Mutations in an antibody Fv directed at a DUF2442 protein

The target was a bacterial DUF2442 domain-containing protein.

Target sequence: MAKATYLNDFKVHIFFNDGVEKTVDLKNYIKSKKHPFFQSLKNIDEFKKFKIHKTLIWQTGADIAPEFLHDDL

Starting Fv, with the heavy and light chains each numbered sequentially: VH: EVQLVESGGGLVQPGGSLRLSCAASGFTFEPYFMNWVRQAPGKGLEWVGQILSKANNYTTHYAESVKGRFTISRDDSKNSLYLQMNSLKTEDTAVYYCARLAPFRRFLEDYWGQGTTVTVSS VL: DIVMTQTPLSLSVTPGQPASISCKSSQSLLEIDGSTYLNWVLQKPGQSPQRLIYEASKRDSGVPDRFSGSGSGTDFTLKISRVEAEDVGVYYCMQTTWPYTFGQGTKLEIK

Folding the sequences together gives this model.
């Protein structure tokens, strides 16, 4: 994953290292997570603070399977 | 080399209190999340709780069985993790391990201490 | 909480023979993103627990390929294709969705 940009309403535009470029909607994913690492991310202001380390990561310890972002959304 | 060394275990009566320590060395302690896990005699492992990093305001989470009785804290200047246990019960008898949480590794502990034994008995 | 049930609880194996340990969860461990937060941990005698398998089937770094994990949903298996003396200890399955829970453990001994 080379670049990721927050758009709006839990949508993120992603550039993958293989040249794939897509917009993903993460609202349902974040809403479904029960682990405490994801609870603050239901707030957009906290969700927007993602960084890139091989995939989307947050300082709370949350991350998302890169295959899910690339193949399933 | 990564080391985690627990201490402070002992014999205590029901209703008593005990404070466990975990000394960390061989890695930069501050950014890591830390867990406490216990093992009752002849039983399996049980997660007790966790404490997050300074960047996460040292937020803590606890298993329901210990919530309200146990408090996890850390002192990053001493590379130390603590477990304050109050209102102890016989079912709290266990070997207590501290464990480091692997960053960005799907909540998997990557290093564990050797354990310290807590016995709660009349 | 998700209950993790291991079978057998004790296993005695001749060196060089295979071993198989079952772990069943009371709920599916499949996440919406296809991830399965099921791990296997080994505690050797007198040692700290060590990671073996994460995400049901992925070997942790340095784990020999004679160890393999499989399964999905609620039914999981750890296999050792040829047991060696160094494999003795207690094997735990562990789920890390929330809250974290372990199986009862399976003690592996050499005959």
């Amino acid at each position: 994953m080379a670049k990721a940009t927050y758009l709006n309403d839990f949508k993120v535009h992603i550039f993958f290292n293989d040249g794939v470029e897509k917009t993903v909607d993460l609202k349902n994913y974040i809403k479904s997570k029960k682990h405490p690492f994801f609870q603050s991310l239901k707030n957009i202001d906290e969700f927007k603070k993602f960084k890139i380390h091989k995939t989307l990561i947050w300082q709370t310890g949350a991350d998302i399977a890169p295959e899910f972002l690339h193949d399933d959304l | 080399e990564v080391q985690l060394v627990e201490s402070g275990g002992g014999l205590v009566q029901p209703g008593g209190s005990l404070r466990l320590s975990c000394a960390a060395s061989g890695f930069t302690f501050e950014p890591y999340f830390m867990n406490w896990v216990r093992q009752a005699p002849g039983k399996g492992l049980e997660w007790v709780g966790q404490i997050l990093s300074k960047a996460n305001n040292y937020t803590t989470h606890y298993a329901e069985s210990v919530k309200g009785r146990f408090t996890i804290s850390r002192d990053d200047s001493k590379n130390s993790l603590y477990l304050q246990m109050n209102s102890l019960k016989t079912e709290d008898t266990a070997v207590y391990y501290c464990a480091r949480l692997a960053p960005f590794r799907r909540f998997l502990e990557d290093y564990w201490g050797q354990g310290t034994t807590v016995t709660v008995s009349s | 909480d998700i209950v993790m049930t291991q079978t057998p609880l004790s296993l005695s194996v001749t060196p060089g023979q295979p071993a198989s340990i079952s772990c069943k969860s009371s709920q599916s461990l499949l996440e919406i993103d296809g991830s399965t937060y099921l791990n296997w941990v080994l505690q050797k005698p007198g040692q700290s627990p060590q990671r073996l398998i994460y995400e049901a089937s992925k070997r942790d770094s340095g784990v020999p390929d004679r160890f393999s994990g499989s399964g999905s949903g609620t039914d999981f298996t750890l296999k050792i294709s040829r047991v060696e003396a160094e494999d003795v200890g207690v094997y735990y399955c562990m789920q890390t969705t929330w809250p974290y829970t372990f199986g009862q453990g399976t003690k592996l001994e050499i005959k």

Every structure described here was computed rather than measured, as was every gain, loss and tie.

The first candidate carried light T97V+W98D and scored far below the starting design, which served as the initial reference. Both positions lay in CDR-L3. Light Trp98 had rested against His35 and Pro36 of the target, while light Thr97 had only grazed His35. The mutant could not be placed on the target with confidence, so its contacts were unknown, and the paired change left open how much each mutation had cost.

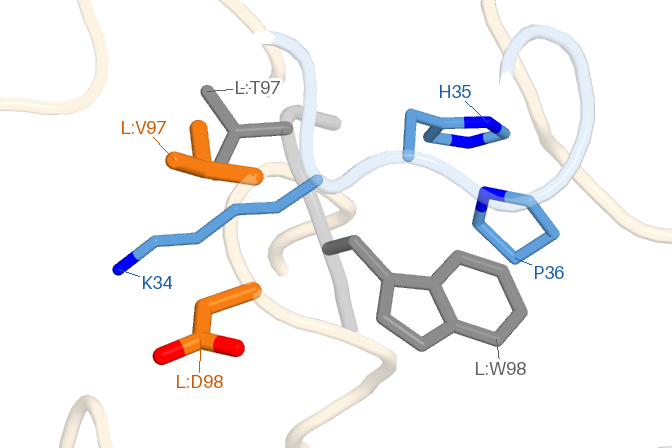
Light T97V+W98D is shown beside target Lys34, His35 and Pro36, with old side chains in gray, new ones in orange and target residues in blue. Here and below, any dashes link polar atoms that lie close in one sampled model; the description keeps to bonds found in a majority of the models.

With light T97V alone, predicted affinity fell. Valine is close to threonine in size and shape but has a methyl group in place of the hydroxyl. The threonine's marginal contact with target His35 did not explain the loss, and no reliable model of the mutant complex was available for comparison.

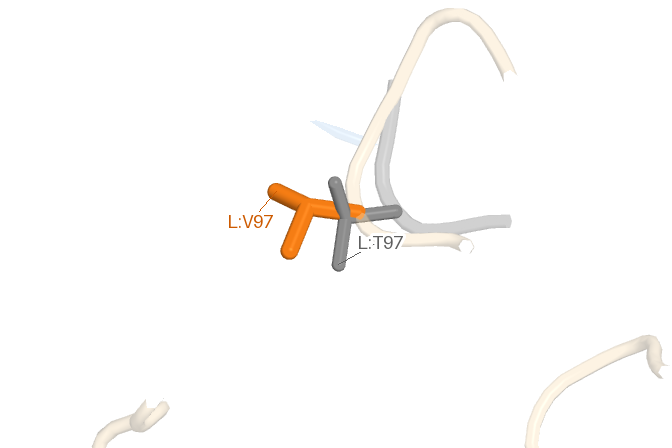
Light T97V is shown with no target residue near enough to be drawn.

The other half of the pair, light W98D, also scored below the reference. The broad indole ring of tryptophan suits the rings of histidine and proline, whereas a short, charged aspartate offers them little surface. Lost packing against target His35 and Pro36 was a plausible cause, although the binding mode was again uncertain.

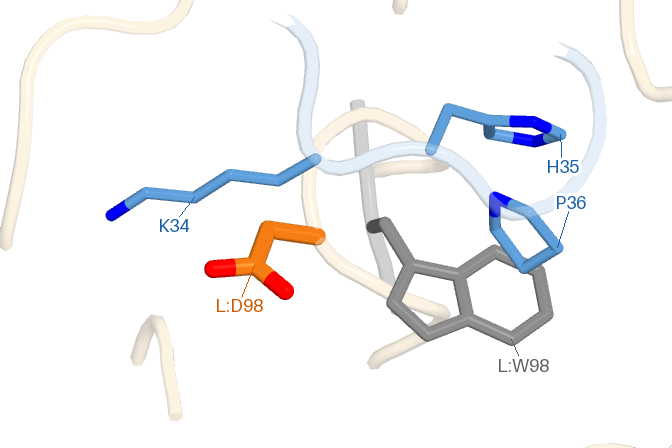
Light W98D appears with target Lys34, His35 and Pro36.

Light W98V sent predicted affinity down sharply. This candidate had no dependable placement either, but the result suggested that hydrophobic character alone was insufficient here. A small branched side chain probably could not cover target His35 and Pro36 as the indole had. The starting design remained the reference.

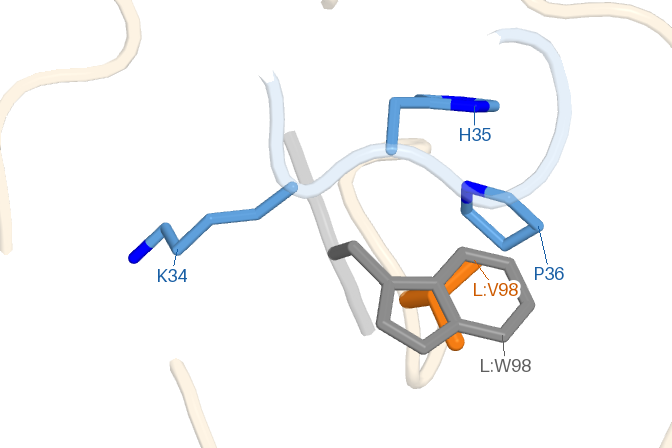
Light W98V appears with target Lys34, His35 and Pro36.

Heavy F33A + light I32M scored far above the starting design and became the reference. In CDR-H1, heavy Phe33 had touched target Phe37, Thr60 and Gly61, of which the alanine kept only Phe37. In CDR-L1, light Ile32 had met only target Tyr29, whereas the longer, more flexible methionine also reached Asn28 and Phe68.

CDR-H2 gained contacts too: heavy Leu52 with target Pro36, heavy Ala55 with target Gln59, and a hydrogen bond from heavy Asn56 to the backbone of target Thr60. Heavy Arg106 lost its packing and salt bridge with target Asp63. Removing the bulky phenyl ring may have let CDR-H2 settle closer, but this candidate did not separate the two mutations.

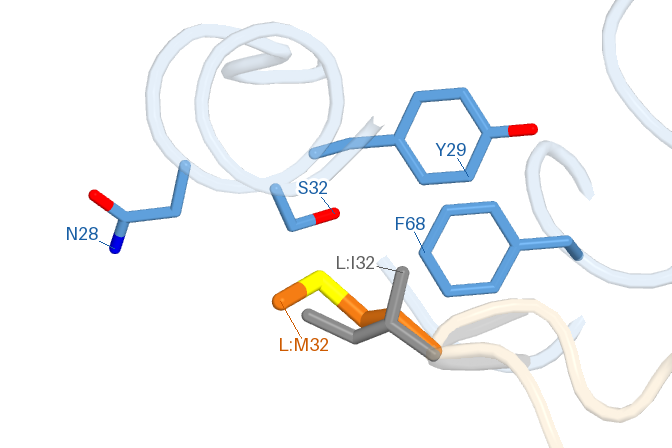
Light I32M is shown among target Asn28, Tyr29, Ser32 and Phe68.

Heavy A55V left predicted affinity about where it was and was not retained. Both alanine and valine at this CDR-H2 position lay against target Gln59, and elsewhere light Asp33 picked up a contact with target Ala65. The site appeared to have room for a larger side chain without rewarding it.

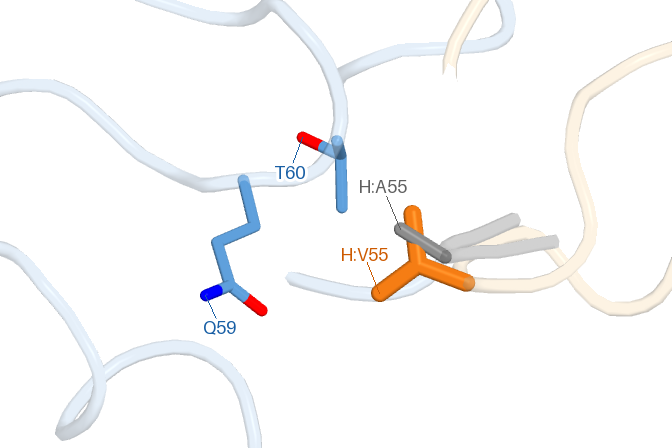
Heavy A55V is shown next to target Gln59 and Thr60.

The candidate with light D33L scored far below the reference. This CDR-L1 aspartate had formed a hydrogen bond with target Tyr29 while lying against both Tyr29 and Phe68. Leucine can pack against aromatic rings, but its side chain cannot accept a hydrogen bond. The polar interaction therefore seemed important, though the mutant complex was too uncertain to confirm this.

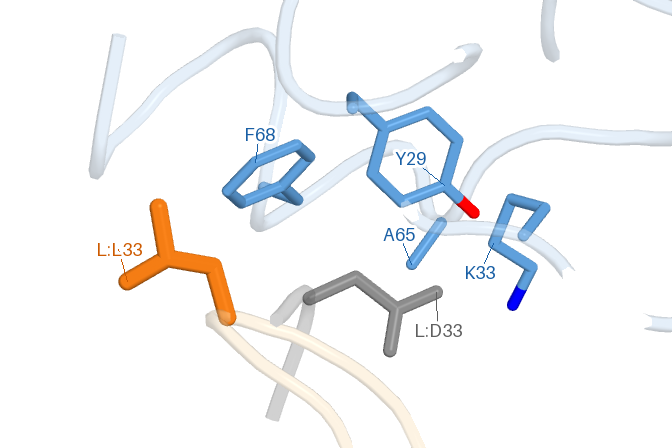
Light D33L, laid onto the earlier design's pose, is shown with target Tyr29, Lys33, Ala65 and Phe68.

Heavy S53G + light M32I scored about level with the reference, which stayed in place. Neither serine nor glycine at heavy position 53, in CDR-H2, made a persistent target contact. Restoring light Ile32 kept the contact with target Tyr29 but gave up Asn28 and Phe68. The tie hinted that the earlier gain owed more to heavy F33A than to the methionine, unless the glycine was masking a loss.

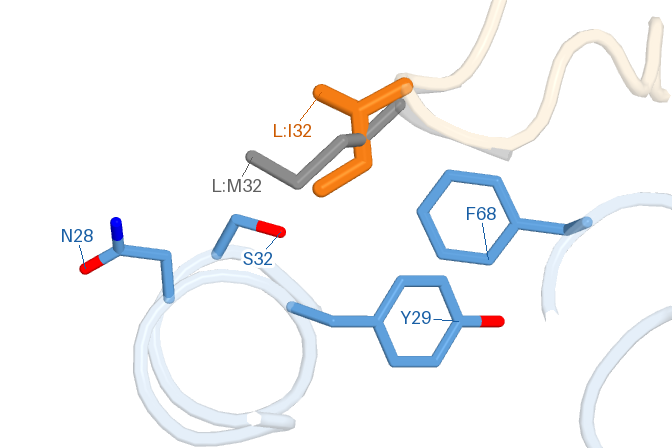
Light M32I is shown among target Asn28, Tyr29, Ser32 and Phe68.

Predicted affinity rose with light S35I, and this candidate became the reference. The CDR-L1 residue only brushed target Ala65 before and after, and a salt bridge between heavy Arg105 and target Asp63 disappeared, so the contacts did not account for the gain. A larger nonpolar side chain might have steadied the loop or better suited the neighborhood of the alanine.

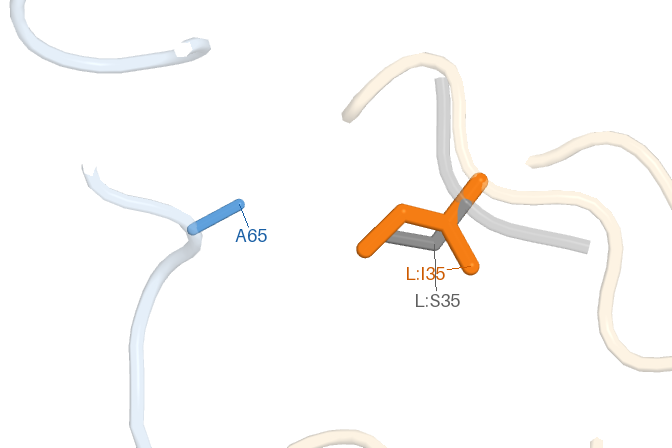
Light S35I is shown near target Ala65.

Light W98D, tried on this new background, scored far below the reference. The tryptophan had spanned target Lys34, His35 and Pro36, while the aspartate touched only Lys34. Heavy Phe104 also lost contact with target Ala62. This supported the earlier inference that a large ring was needed to cover the target's histidine and proline.

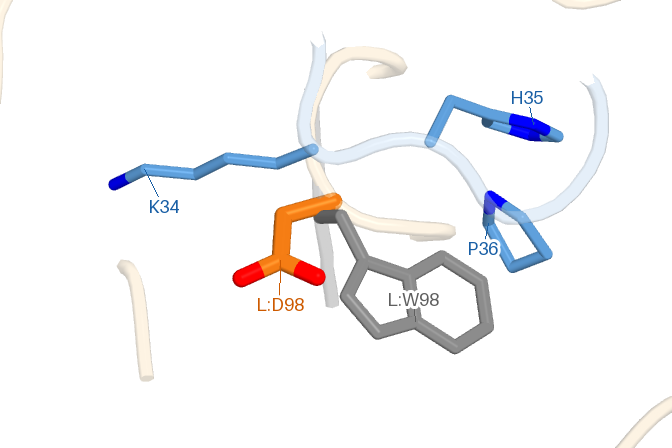
Light W98D is shown alongside target Lys34, His35 and Pro36.

For heavy E30S + light M32I, predicted affinity fell. Heavy position 30, in CDR-H1, had no stable target contact with either side chain, and light Ile32 again lacked the methionine's reach to target Asn28 and Phe68. That lost packing may have mattered, but the same reversion had been part of a neutral pair earlier. An indirect effect of removing the glutamate was also possible.

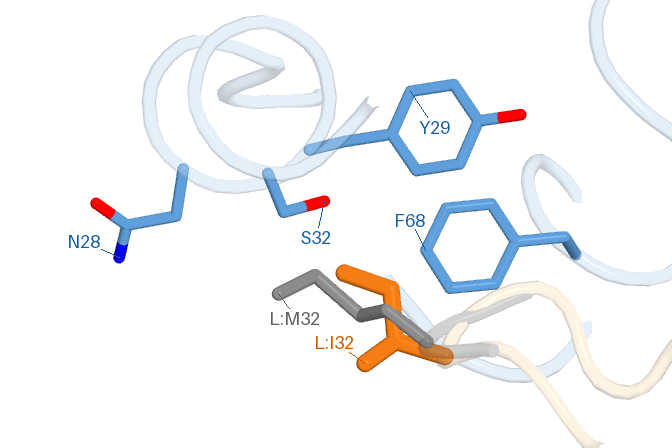
Light M32I appears with target Asn28, Tyr29, Ser32 and Phe68.

A steep fall in predicted affinity followed light P99L. This CDR-L3 proline had made no lasting contact with the target, and the leucine only skimmed target Pro36. Its neighbors, light Trp98 and Tyr100, however, both stopped packing against target His35. Because proline restricts the backbone, it had probably held the loop in a shape that presented both aromatic rings.

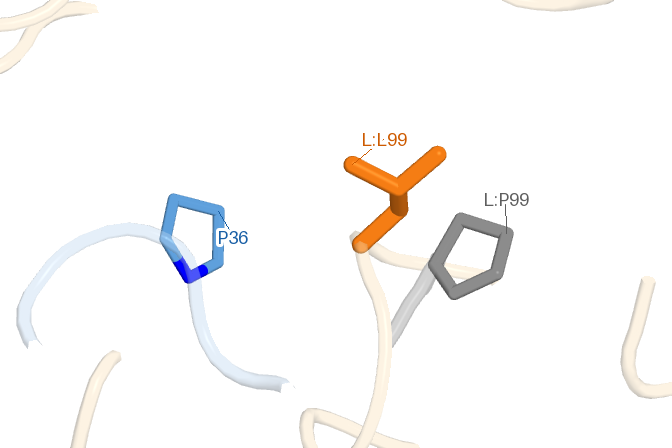
Light P99L is shown near target Pro36.

Heavy L101F scored above the reference and replaced it. The CDR-H3 leucine had lain against target Phe37, yet the phenylalanine made no consistent target contact of its own. Further along the loop, heavy Pro103 gained target His35 and Phe37. Heavy Phe104 also gained target His35, while giving up its packing with Ile57 and Gly61 and a backbone hydrogen bond to Gly61. The larger ring seemed to act indirectly, redirecting CDR-H3 toward the target's His35 and Phe37.

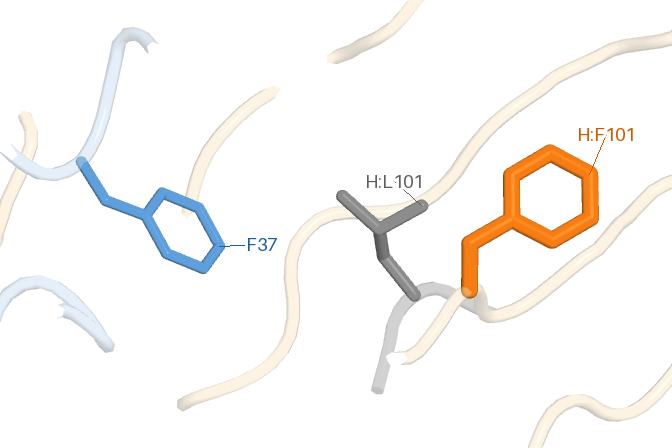
Heavy L101F is shown with target Phe37.

Predicted affinity rose again with heavy P31E+N56Q+F107Y + light T97V, and all four mutations entered the reference. The clearest change came at heavy position 56, where the longer glutamine stayed against target Thr60 but hydrogen-bonded to the backbone of Pro36 instead of that of Thr60. Heavy Tyr107 in CDR-H3 covered target Gly61 as the phenylalanine had, heavy position 31 in CDR-H1 still had no regular target contact, and light Val97 only grazed target His35. No single mutation could be credited. Light T97V, unfavorable in the starting design, was either harmless in this setting or outweighed by the others.

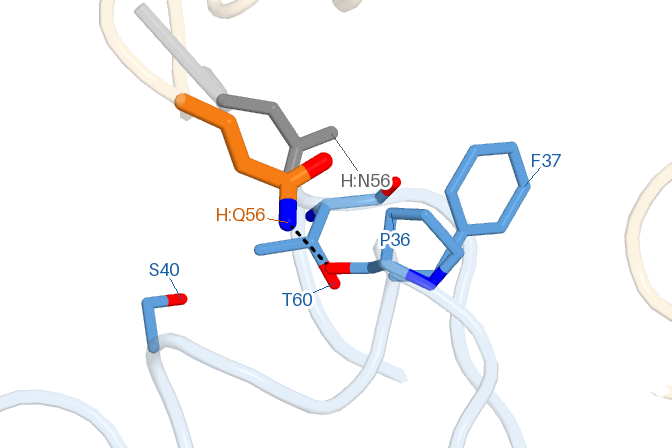
Heavy N56Q is shown among target Pro36, Phe37, Ser40 and Thr60.

The combination heavy S53R + light I35D scored far below the reference. Where the serine had scarcely reached target Gln59, the arginine packed against it and hydrogen-bonded to its backbone. Meanwhile heavy Ala55 lost that same glutamine, heavy Gln56 lost its bond to target Pro36, and heavy Arg106 left target Ile57. Light Asp35, like the isoleucine, made only glancing contact with target Ala65. The arginine may have displaced useful neighbors, or a charge may have been unwelcome where isoleucine had helped.

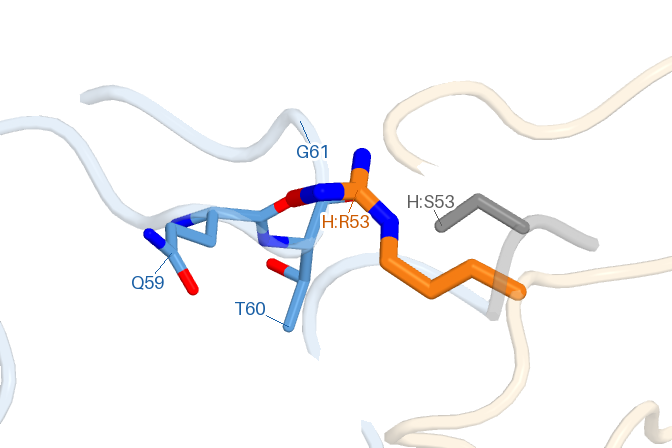
Heavy S53R is shown beside target Gln59, Thr60 and Gly61.

With light D33T, predicted affinity fell a long way. Threonine preserved the packing against target Tyr29 and Phe68 but lost the aspartate's hydrogen bond to Tyr29 and its salt bridge with target Lys33. Light Tyr37 also lost its hydrogen bond to that lysine, and light Met32 parted from target Asn28. Light Glu31 took up a hydrogen bond to target Tyr29 and packed against Tyr29 and Lys33, evidently without compensating. Taken with the leucine result, this suggested that the carboxylate organized a polar network that neither neutral side chain could sustain.

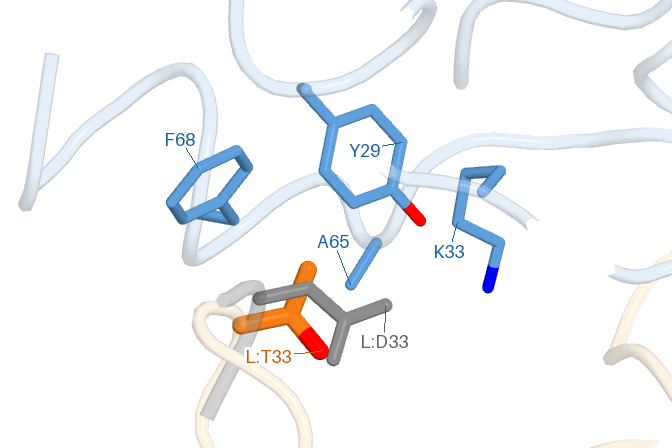
Light D33T is shown with target Tyr29, Lys33, Ala65 and Phe68.

The best design overall carried heavy P31E+F33A+N56Q+L101F+F107Y and light I32M+S35I+T97V. It scored far above the starting design, and its interface was predicted with confidence.

Final Fv: VH: EVQLVESGGGLVQPGGSLRLSCAASGFTFEEYAMNWVRQAPGKGLEWVGQILSKAQNYTTHYAESVKGRFTISRDDSKNSLYLQMNSLKTEDTAVYYCARFAPFRRYLEDYWGQGTTVTVSS VL: DIVMTQTPLSLSVTPGQPASISCKSSQSLLEMDGITYLNWVLQKPGQSPQRLIYEASKRDSGVPDRFSGSGSGTDFTLKISRVEAEDVGVYYCMQTVWPYTFGQGTKLEIK

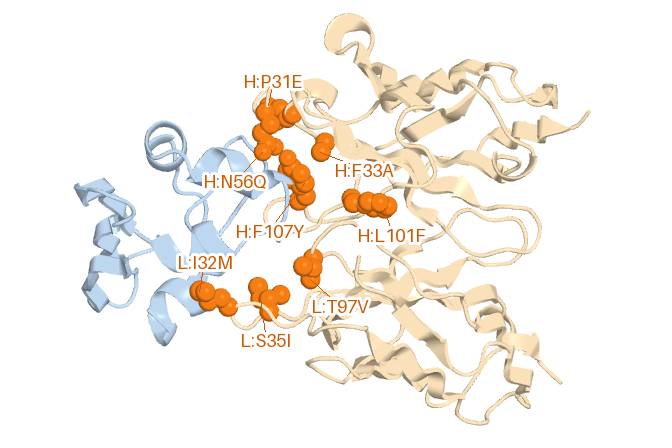
The whole final complex is shown with the target in pale blue, the binder in pale orange and the side chains that differ from the start as orange spheres.

The predictions favored a binder that surrounded the target's stretch from Lys34 to Phe38 with rings and nonpolar side chains. Light Trp98 and Tyr100 served this role, apparently positioned by light Pro99, together with heavy Leu52, His61, Pro103 and Phe104. Phenylalanine was preferred to leucine at heavy position 101, while a small residue at heavy 33 and glutamine at heavy 56 were favored only as parts of combinations.

Around target Tyr29 and Lys33, the predictions called for charge and hydrogen bonding, centered on light Asp33 and supported by light Glu31 and Tyr37, with nonpolar residues nearby at light 32 and 35. Heavy Arg105 and Arg106 met the target's acidic Asp63 and Glu67 in the final model, though neither arginine was tested by mutation. The changes to avoid were shrinking light Trp98, removing the carboxylate of light Asp33, replacing light Pro99, and pairing a long basic residue at heavy 53 with an acidic one at light 35.